A histidine on a helix of this bacterial ribonuclease inhibitor marks the site, which also takes in a nearby loop and an arginine-rich helix. The binder is a nanobody, and both chains are numbered sequentially, without an antibody numbering scheme.

Target: MTKTLTLEGARIRDIASFYAEVNRVFMAGENWTLGESLDAFEDMLHGGYGAIAGREPVRLVWKDLEASRSALGAEATAAQLRAKLQRPDLFDVARIGRQLDAVERGEGPTYFDTILHILAGHPNIELVAA

Starting nanobody: QVQLVETGGGLVQPGGSLRLSCTASGFTISLIFMNWVRQAPGKGLEWLSRILSDASNTKYADSVKGRFTISRDNAKNTLYLQMNSLQPDDTAVYFCARQNSLLSPGLDALDSWGQGTQVTVSS

Computed backbone of the complex, before any changes:
Amino acid sequence: MTKTLTLEGARIRDIASFYAEVNRVFMAGENWTLGESLDAFEDMLHGGYGAIAGREPVRLVWKDLEASRSALGAEATAAQLRAKLQRPDLFDVARIGRQLDAVERGEGPTYFDTILHILAGHPNIELVAA
Amino acid sequence: QVQLVETGGGLVQPGGSLRLSCTASGFTISLIFMNWVRQAPGKGLEWLSRILSDASNTKYADSVKGRFTISRDNAKNTLYLQMNSLQPDDTAVYFCARQNSLLSPGLDALDSWGQGTQVTVSS
Repeated sequence: MTKTLTLEGARIRDIASFYAEVNRVFMAGENWTLGESLDAFEDMLHGGYGAIAGREPVRLVWKDLEASRSALGAEATAAQLRAKLQRPDLFDVARIGRQLDAVERGEGPTYFDTILHILAGHPNIELVAA
Repeated sequence: QVQLVETGGGLVQPGGSLRLSCTASGFTISLIFMNWVRQAPGKGLEWLSRILSDASNTKYADSVKGRFTISRDNAKNTLYLQMNSLQPDDTAVYFCARQNSLLSPGLDALDSWGQGTQVTVSS
């Protein structure tokens, strides 16, 4: 029987609440909290810790997926990129500026698009929109 | 292993139509931005179209807007390009390509390519 994990998209209203939901669903059996980054999210999906063991088949049900697409869409993505532009000591502002321009033109990628891209690299995980 | 295989090319008369297919394996096509690109004889690469994870969100180069339509069939993991009103200057090798979502859109953001399929528009 294939393991089923469920993300409650109604609980995801921004980037921070996305990671709160990821921790609730994937990290419940751990005594530590996954960091709030896409690199950490992808690392978790390799199955070395959290709810996924190795490359076992997983059915990932994302309830209210379209609400999450909106919550992690162009507006949220642009806001995060603008915040990064205020830290040229930490970020390559030329690259971030090009990313922001693309997002503002509706060309993406949004934060949601990047999450989907990461999931696509893990074919043992079947995403089911609900 | 990511693979993209284009089919559907061939010889067509001016004004004709063709539908190109690109079957993907090793990843789920509906989760990734997918693109069509062409290369005419002796020319550089020309980006034509992109379909986003929301399939209703599509983009086209001005040169093909109104004549070409990008679409996909998630059940078959297959990308399509419907090409109408073809003219001799549409003669090219046509490629499908996968977008790297860590990069801004553009030819340099395409990280996996098919082998290409030849389209020839001639009397």

All structures and outcomes are computed, not measured: rankings follow a structure prediction model's score for each interface. Each trial mutates the baseline, the best nanobody so far.

What does S104G do in the binder's CDR3 loop, where the serine only grazes target Arg98 and Gln99?

Prediction: The variant ranks far better and becomes the baseline. Gly104 lightly brushes target Gln99 and Pro109. Elsewhere, binder Thr28 gains packing and a backbone hydrogen bond with target Ala120, and binder Asn100 meets the site's histidine, His117. Glycine's backbone freedom may let the whole nanobody settle differently.

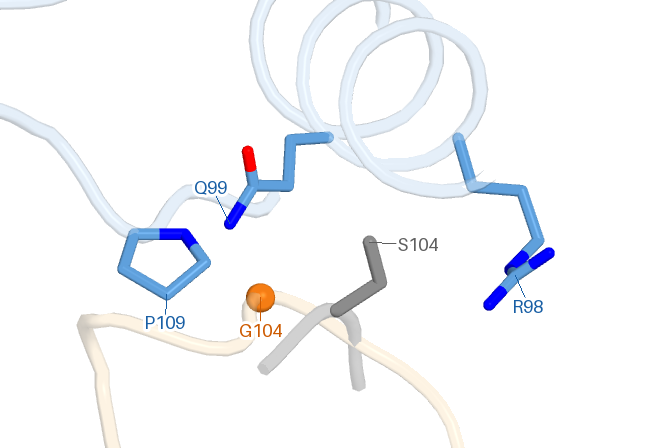
S104G, with the old side chain gray, the new residue orange, and target Arg98, Gln99 and Pro109 blue. Here and below, any dashes link polar atoms that lie close in one sampled model; the discussion ignores those that don't recur across predictions.

The binder's own Gln99 hydrogen-bonds through its backbone to target His117. How does adding a negative charge with Q99E fare?

Prediction: It ranks higher and is carried forward. Glu99 keeps that bond, while new hydrogen bonds join binder Arg50 to target Glu107's backbone and binder Gly104's backbone to target Gln99. The glutamate forms no salt bridge with the target, so its benefit is probably indirect.

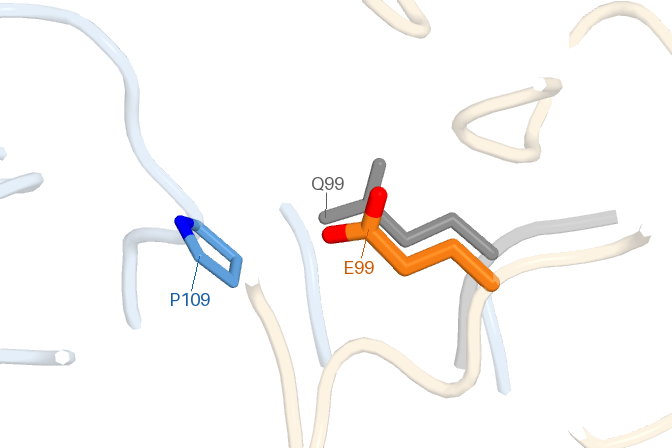
Q99E beside target Pro109.

Binder Gly104 now bonds to target Gln99, on the arginine-rich helix. What happens when G104D puts an acid here?

Prediction: The design ranks far worse, so glycine stays. Asp104 forms salt bridges with target Arg95 and Arg98, but the backbone bonds from binder positions 102 and 104 to target Gln99 disappear. Loop shape seems to matter more here than pairing charges.

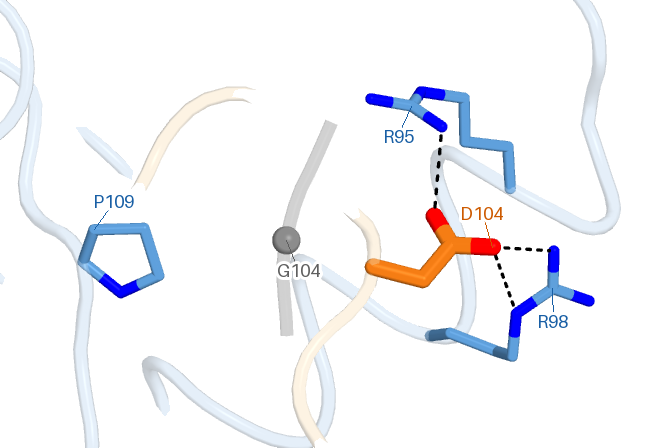
G104D with target Arg95, Arg98 and Pro109.

Binder Ser101 nestles against target Pro109, Thr114 and His117. Does removing its hydroxyl with S101A matter?

Prediction: The rank is essentially unchanged, and the baseline keeps serine. Alanine touches the same residues, suggesting that the hydroxyl is dispensable.

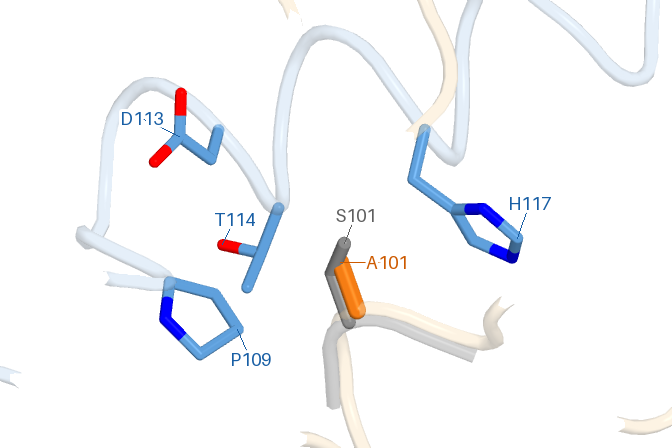
S101A among target Pro109, Asp113, Thr114 and His117.

Binder Thr28, Arg50 and Gly104 hydrogen-bond to target Ala120, Glu107 and Gln99, respectively. What follows from T28I+R50V+G104Q?

Prediction: The combination is far inferior by the score and is dropped. The model cannot place it reliably, leaving no contacts to interpret. Losing glycine is a plausible cause, given the serine and aspartate results, but any of these mutations could contribute.

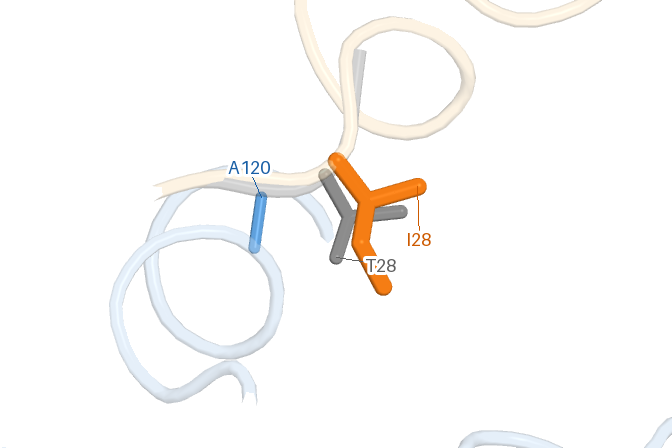
T28I near target Ala120, overlaid on the baseline's pose.

Binder Pro105 rests on target Gln99 and Ala102. How does another small nonpolar residue, P105V, compare?

Prediction: It ranks far lower, and proline remains. Valine keeps those contacts and reaches target Arg98, yet binder Leu102 and Gly104 lose their backbone bonds to target Gln99. Proline's ring probably holds the loop in the shape those bonds need.

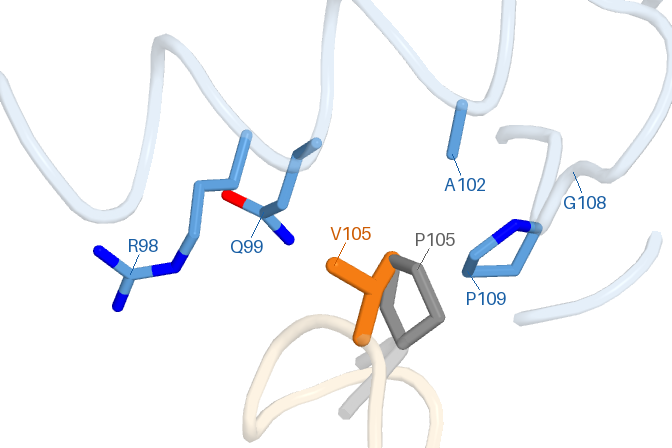
P105V with target Arg98, Gln99 and Ala102.

What about three aromatic rings, R50Y+S101Y+P105H? Binder Arg50 bonds to target Glu107, while the serine touches target Pro109, Thr114 and His117, and the proline touches target Gln99 and Ala102.

Prediction: This variant ranks far worse and is set aside. Its position on the target is uncertain. Crowding or the loss of proline could be responsible, though the effects cannot be separated.

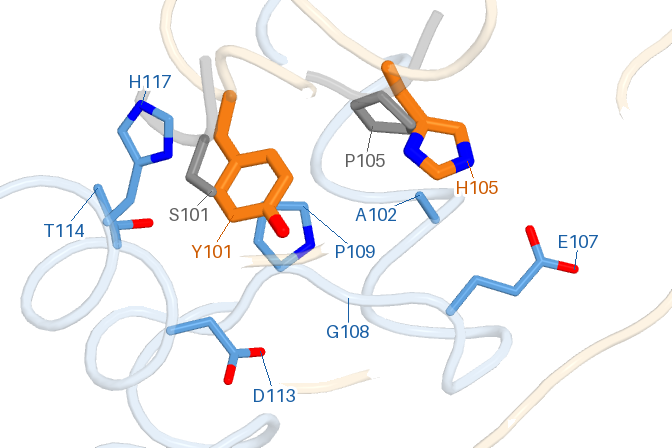
S101Y+P105H with target Ala102, Pro109, Thr114 and His117.

In CDR1, binder Ile32 lies against target His117 and Ala120. What is the effect of I32Y?

Prediction: Tyrosine is far inferior by the score, so isoleucine stays. No dependable arrangement of the complex emerges. A long, polar-tipped ring may simply not fit where the compact isoleucine meets the helix.

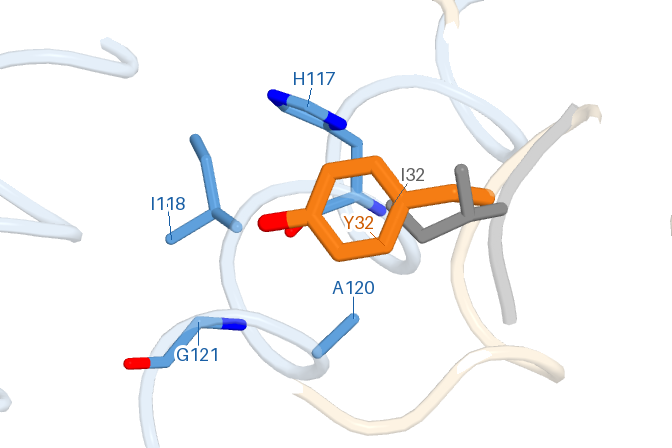
I32Y overlaid on the baseline's pose, near target His117, Ile118, Ala120 and Gly121.

Binder Phe33 presses on target Pro109 and Asp113, and binder Glu99's backbone bonds to target His117. What comes of shortening both with F33L+E99D?

Prediction: The pair ranks far lower and is discarded. The modelled placement is too uncertain to explain why. Aromatic rings often stack well on proline, so leucine may be a poor substitute, but the shorter acid could matter as much.

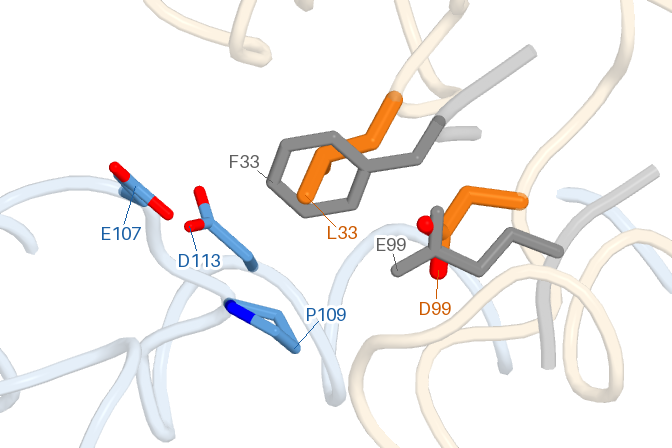
F33L+E99D with target Glu107, Pro109 and Asp113.

Binder Lys59 touches target Glu107, binder Leu102 touches target Leu38, and both that leucine and binder Gly104 bond to target Gln99. Where does K59F+L102W+G104Y rank?

Prediction: It ranks far worse, leaving the baseline in place. Phe59 still meets target Glu107, Trp102 adds target Asp39, Thr114 and Ile118, and Tyr104 leans on target Arg98. However, binder Thr28 loses its hold on target Ala120. The added bulk may gain local contact at the cost of shifting the nanobody.

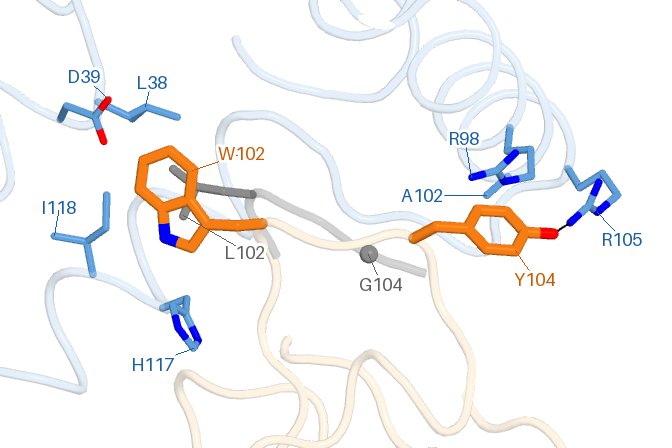
L102W+G104Y with target Leu38, Asp39, Arg98 and Ile118.

Binder Pro105 sits on target Gln99 and Ala102, while binder Asp108 forms salt bridges with target Arg95 and Arg98. What does P105Y+D108E change?

Prediction: The result ranks lower and is not kept. Tyr105 spreads over the target loop from Glu107 to Pro109 and hydrogen-bonds to Glu107. Binder Glu108 pairs only with target Arg98, and binder Leu102 loses its bond to target Gln99. Either loss might outweigh the gains.

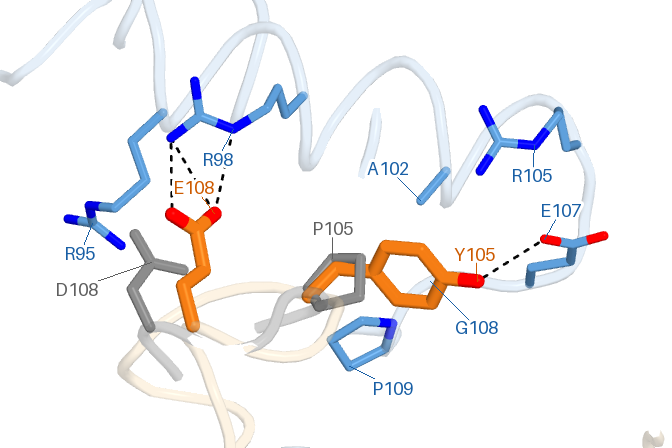
P105Y+D108E with target Arg95, Arg98, Ala102 and Glu107.

How does a small polar residue, P105N, serve in that proline's place against target Gln99 and Ala102?

Prediction: By the score it is far inferior, and the baseline stands. Asparagine only skims the target, and binder Leu102 and Leu103 lose packing. As with valine and tyrosine, Leu102's bond to target Gln99 goes, supporting the idea that proline organizes its neighbours.

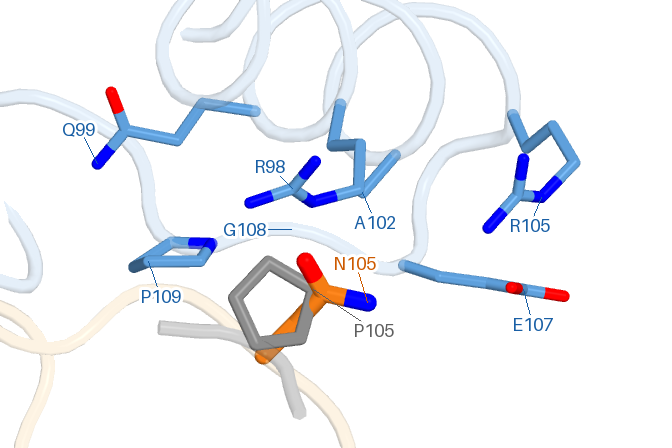
P105N with target Gln99, Ala102, Arg105 and Glu107.

In CDR2, binder Leu52 grazes target Glu107 and binder Ser53 hydrogen-bonds to target Asp113. What if L52Q+S53T+S101A changes both, along with the serine facing target Pro109, Thr114 and His117?

Prediction: The trio ranks better and becomes the baseline. Thr53 keeps the bond and adds packing on target Leu116, Gln52 makes only glancing contact, and Ala101 preserves the serine's contacts. Binder Glu99 loses its bond to target His117, which binder Leu102 now touches. Since S101A alone is neutral, the CDR2 mutations probably contribute, though neither is tested alone.

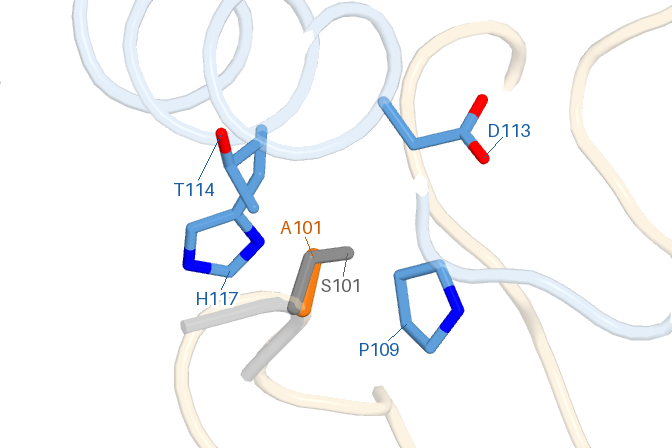
S101A against target Pro109, Asp113, Thr114 and His117.

Binder Gly26 scarcely reaches target Ala120 and Pro123, and binder Ile29 has no consistent target contact. What does G26Y+I29F do?

Prediction: The pair is superior by the score and is kept. Tyr26 only brushes target Pro123, and Phe29 makes no lasting contact. Elsewhere, binder Leu31 reaches target Leu127 and binder Gln52 bonds to target Glu107's backbone, while binder Thr53 leaves target Leu116. Direct contacts do not explain the gain; the rings may reshape CDR1.

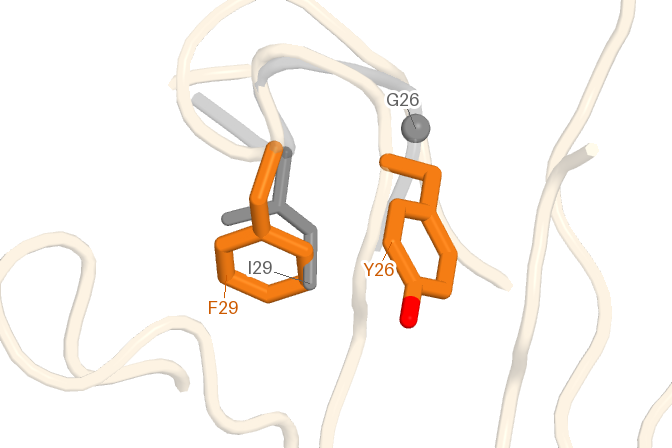
G26Y+I29F, with no target residue close enough to draw.

Binder Thr28 bonds to and rests on target Ala120, binder Phe33 covers target Pro109 and Asp113, and binder Ala101 faces target Pro109, Thr114 and His117. How does T28S+F33W+A101V fare?

Prediction: It ranks far lower and is rejected. All three positions keep their packing, and Trp33 adds target Gly108. Yet binder Ser28, Gln52 and Leu102 lack the hydrogen bonds to target Ala120, Glu107 and Gln99, respectively. The larger side chains may prop the surfaces apart, but no single mutation can be blamed.

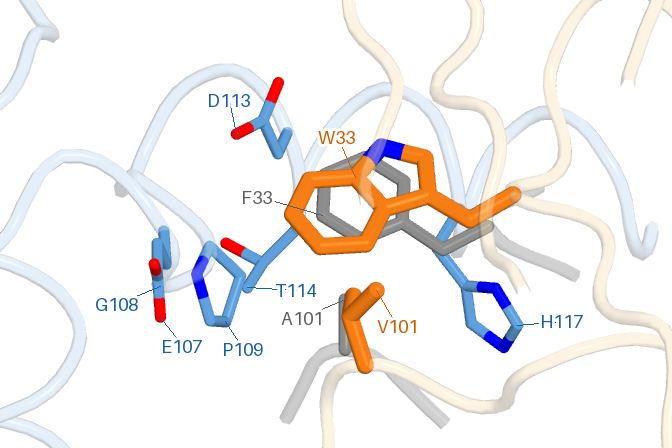
F33W+A101V with target Gly108, Pro109, Asp113 and His117.

The best design overall carries G26Y+I29F+L52Q+S53T+Q99E+S101A+S104G. It ranks far better than the start, and its interface is predicted with confidence.

Final nanobody: QVQLVETGGGLVQPGGSLRLSCTASYFTFSLIFMNWVRQAPGKGLEWLSRIQTDASNTKYADSVKGRFTISRDNAKNTLYLQMNSLQPDDTAVYFCARENALLGPGLDALDSWGQGTQVTVSS

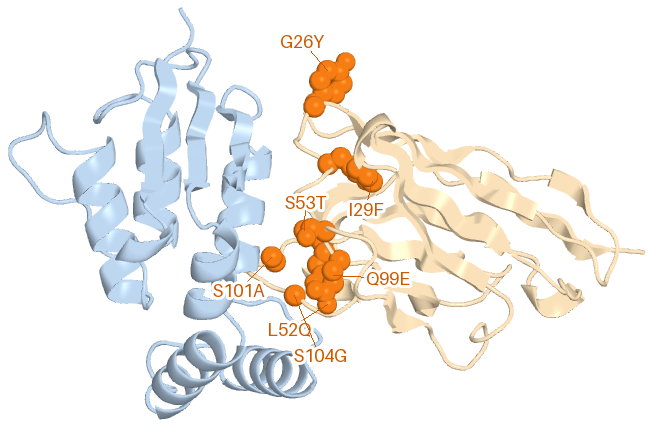
The final complex, with the target pale blue, the binder pale orange, and side chains that differ from the start as orange spheres.

Against this target, the predictions favor a close fit around the His117 helix. Aliphatic binder Leu31 and Ile32 cover the patch around target Ala120, whose backbone bonds to that of binder Thr28. Binder Phe33 lays a ring on target Pro109, binder Asn100 hydrogen-bonds to target His117, and binder position 101 suits a small alanine or serine.

Along the arginine-rich helix, they favor binder Gly104 and Pro105, which appear to shape CDR3 for backbone bonds to target Arg95 and Gln99. Binder Leu102 and Leu103 supply nonpolar packing, and binder Asp108 pairs with target Arg95 and Arg98. Target Glu107 is met by polar or positive binder side chains: Arg50, Gln52 and Lys59. Binder Glu99 and the aromatic pair at 26 and 29 seem to help indirectly.

The predictions argue against replacing binder Gly104 or Pro105, against tyrosine at 32 and, less certainly, against resizing Phe33 or enlarging residue 101. In these trials, extra side-chain contacts seldom make up for lost backbone hydrogen bonds.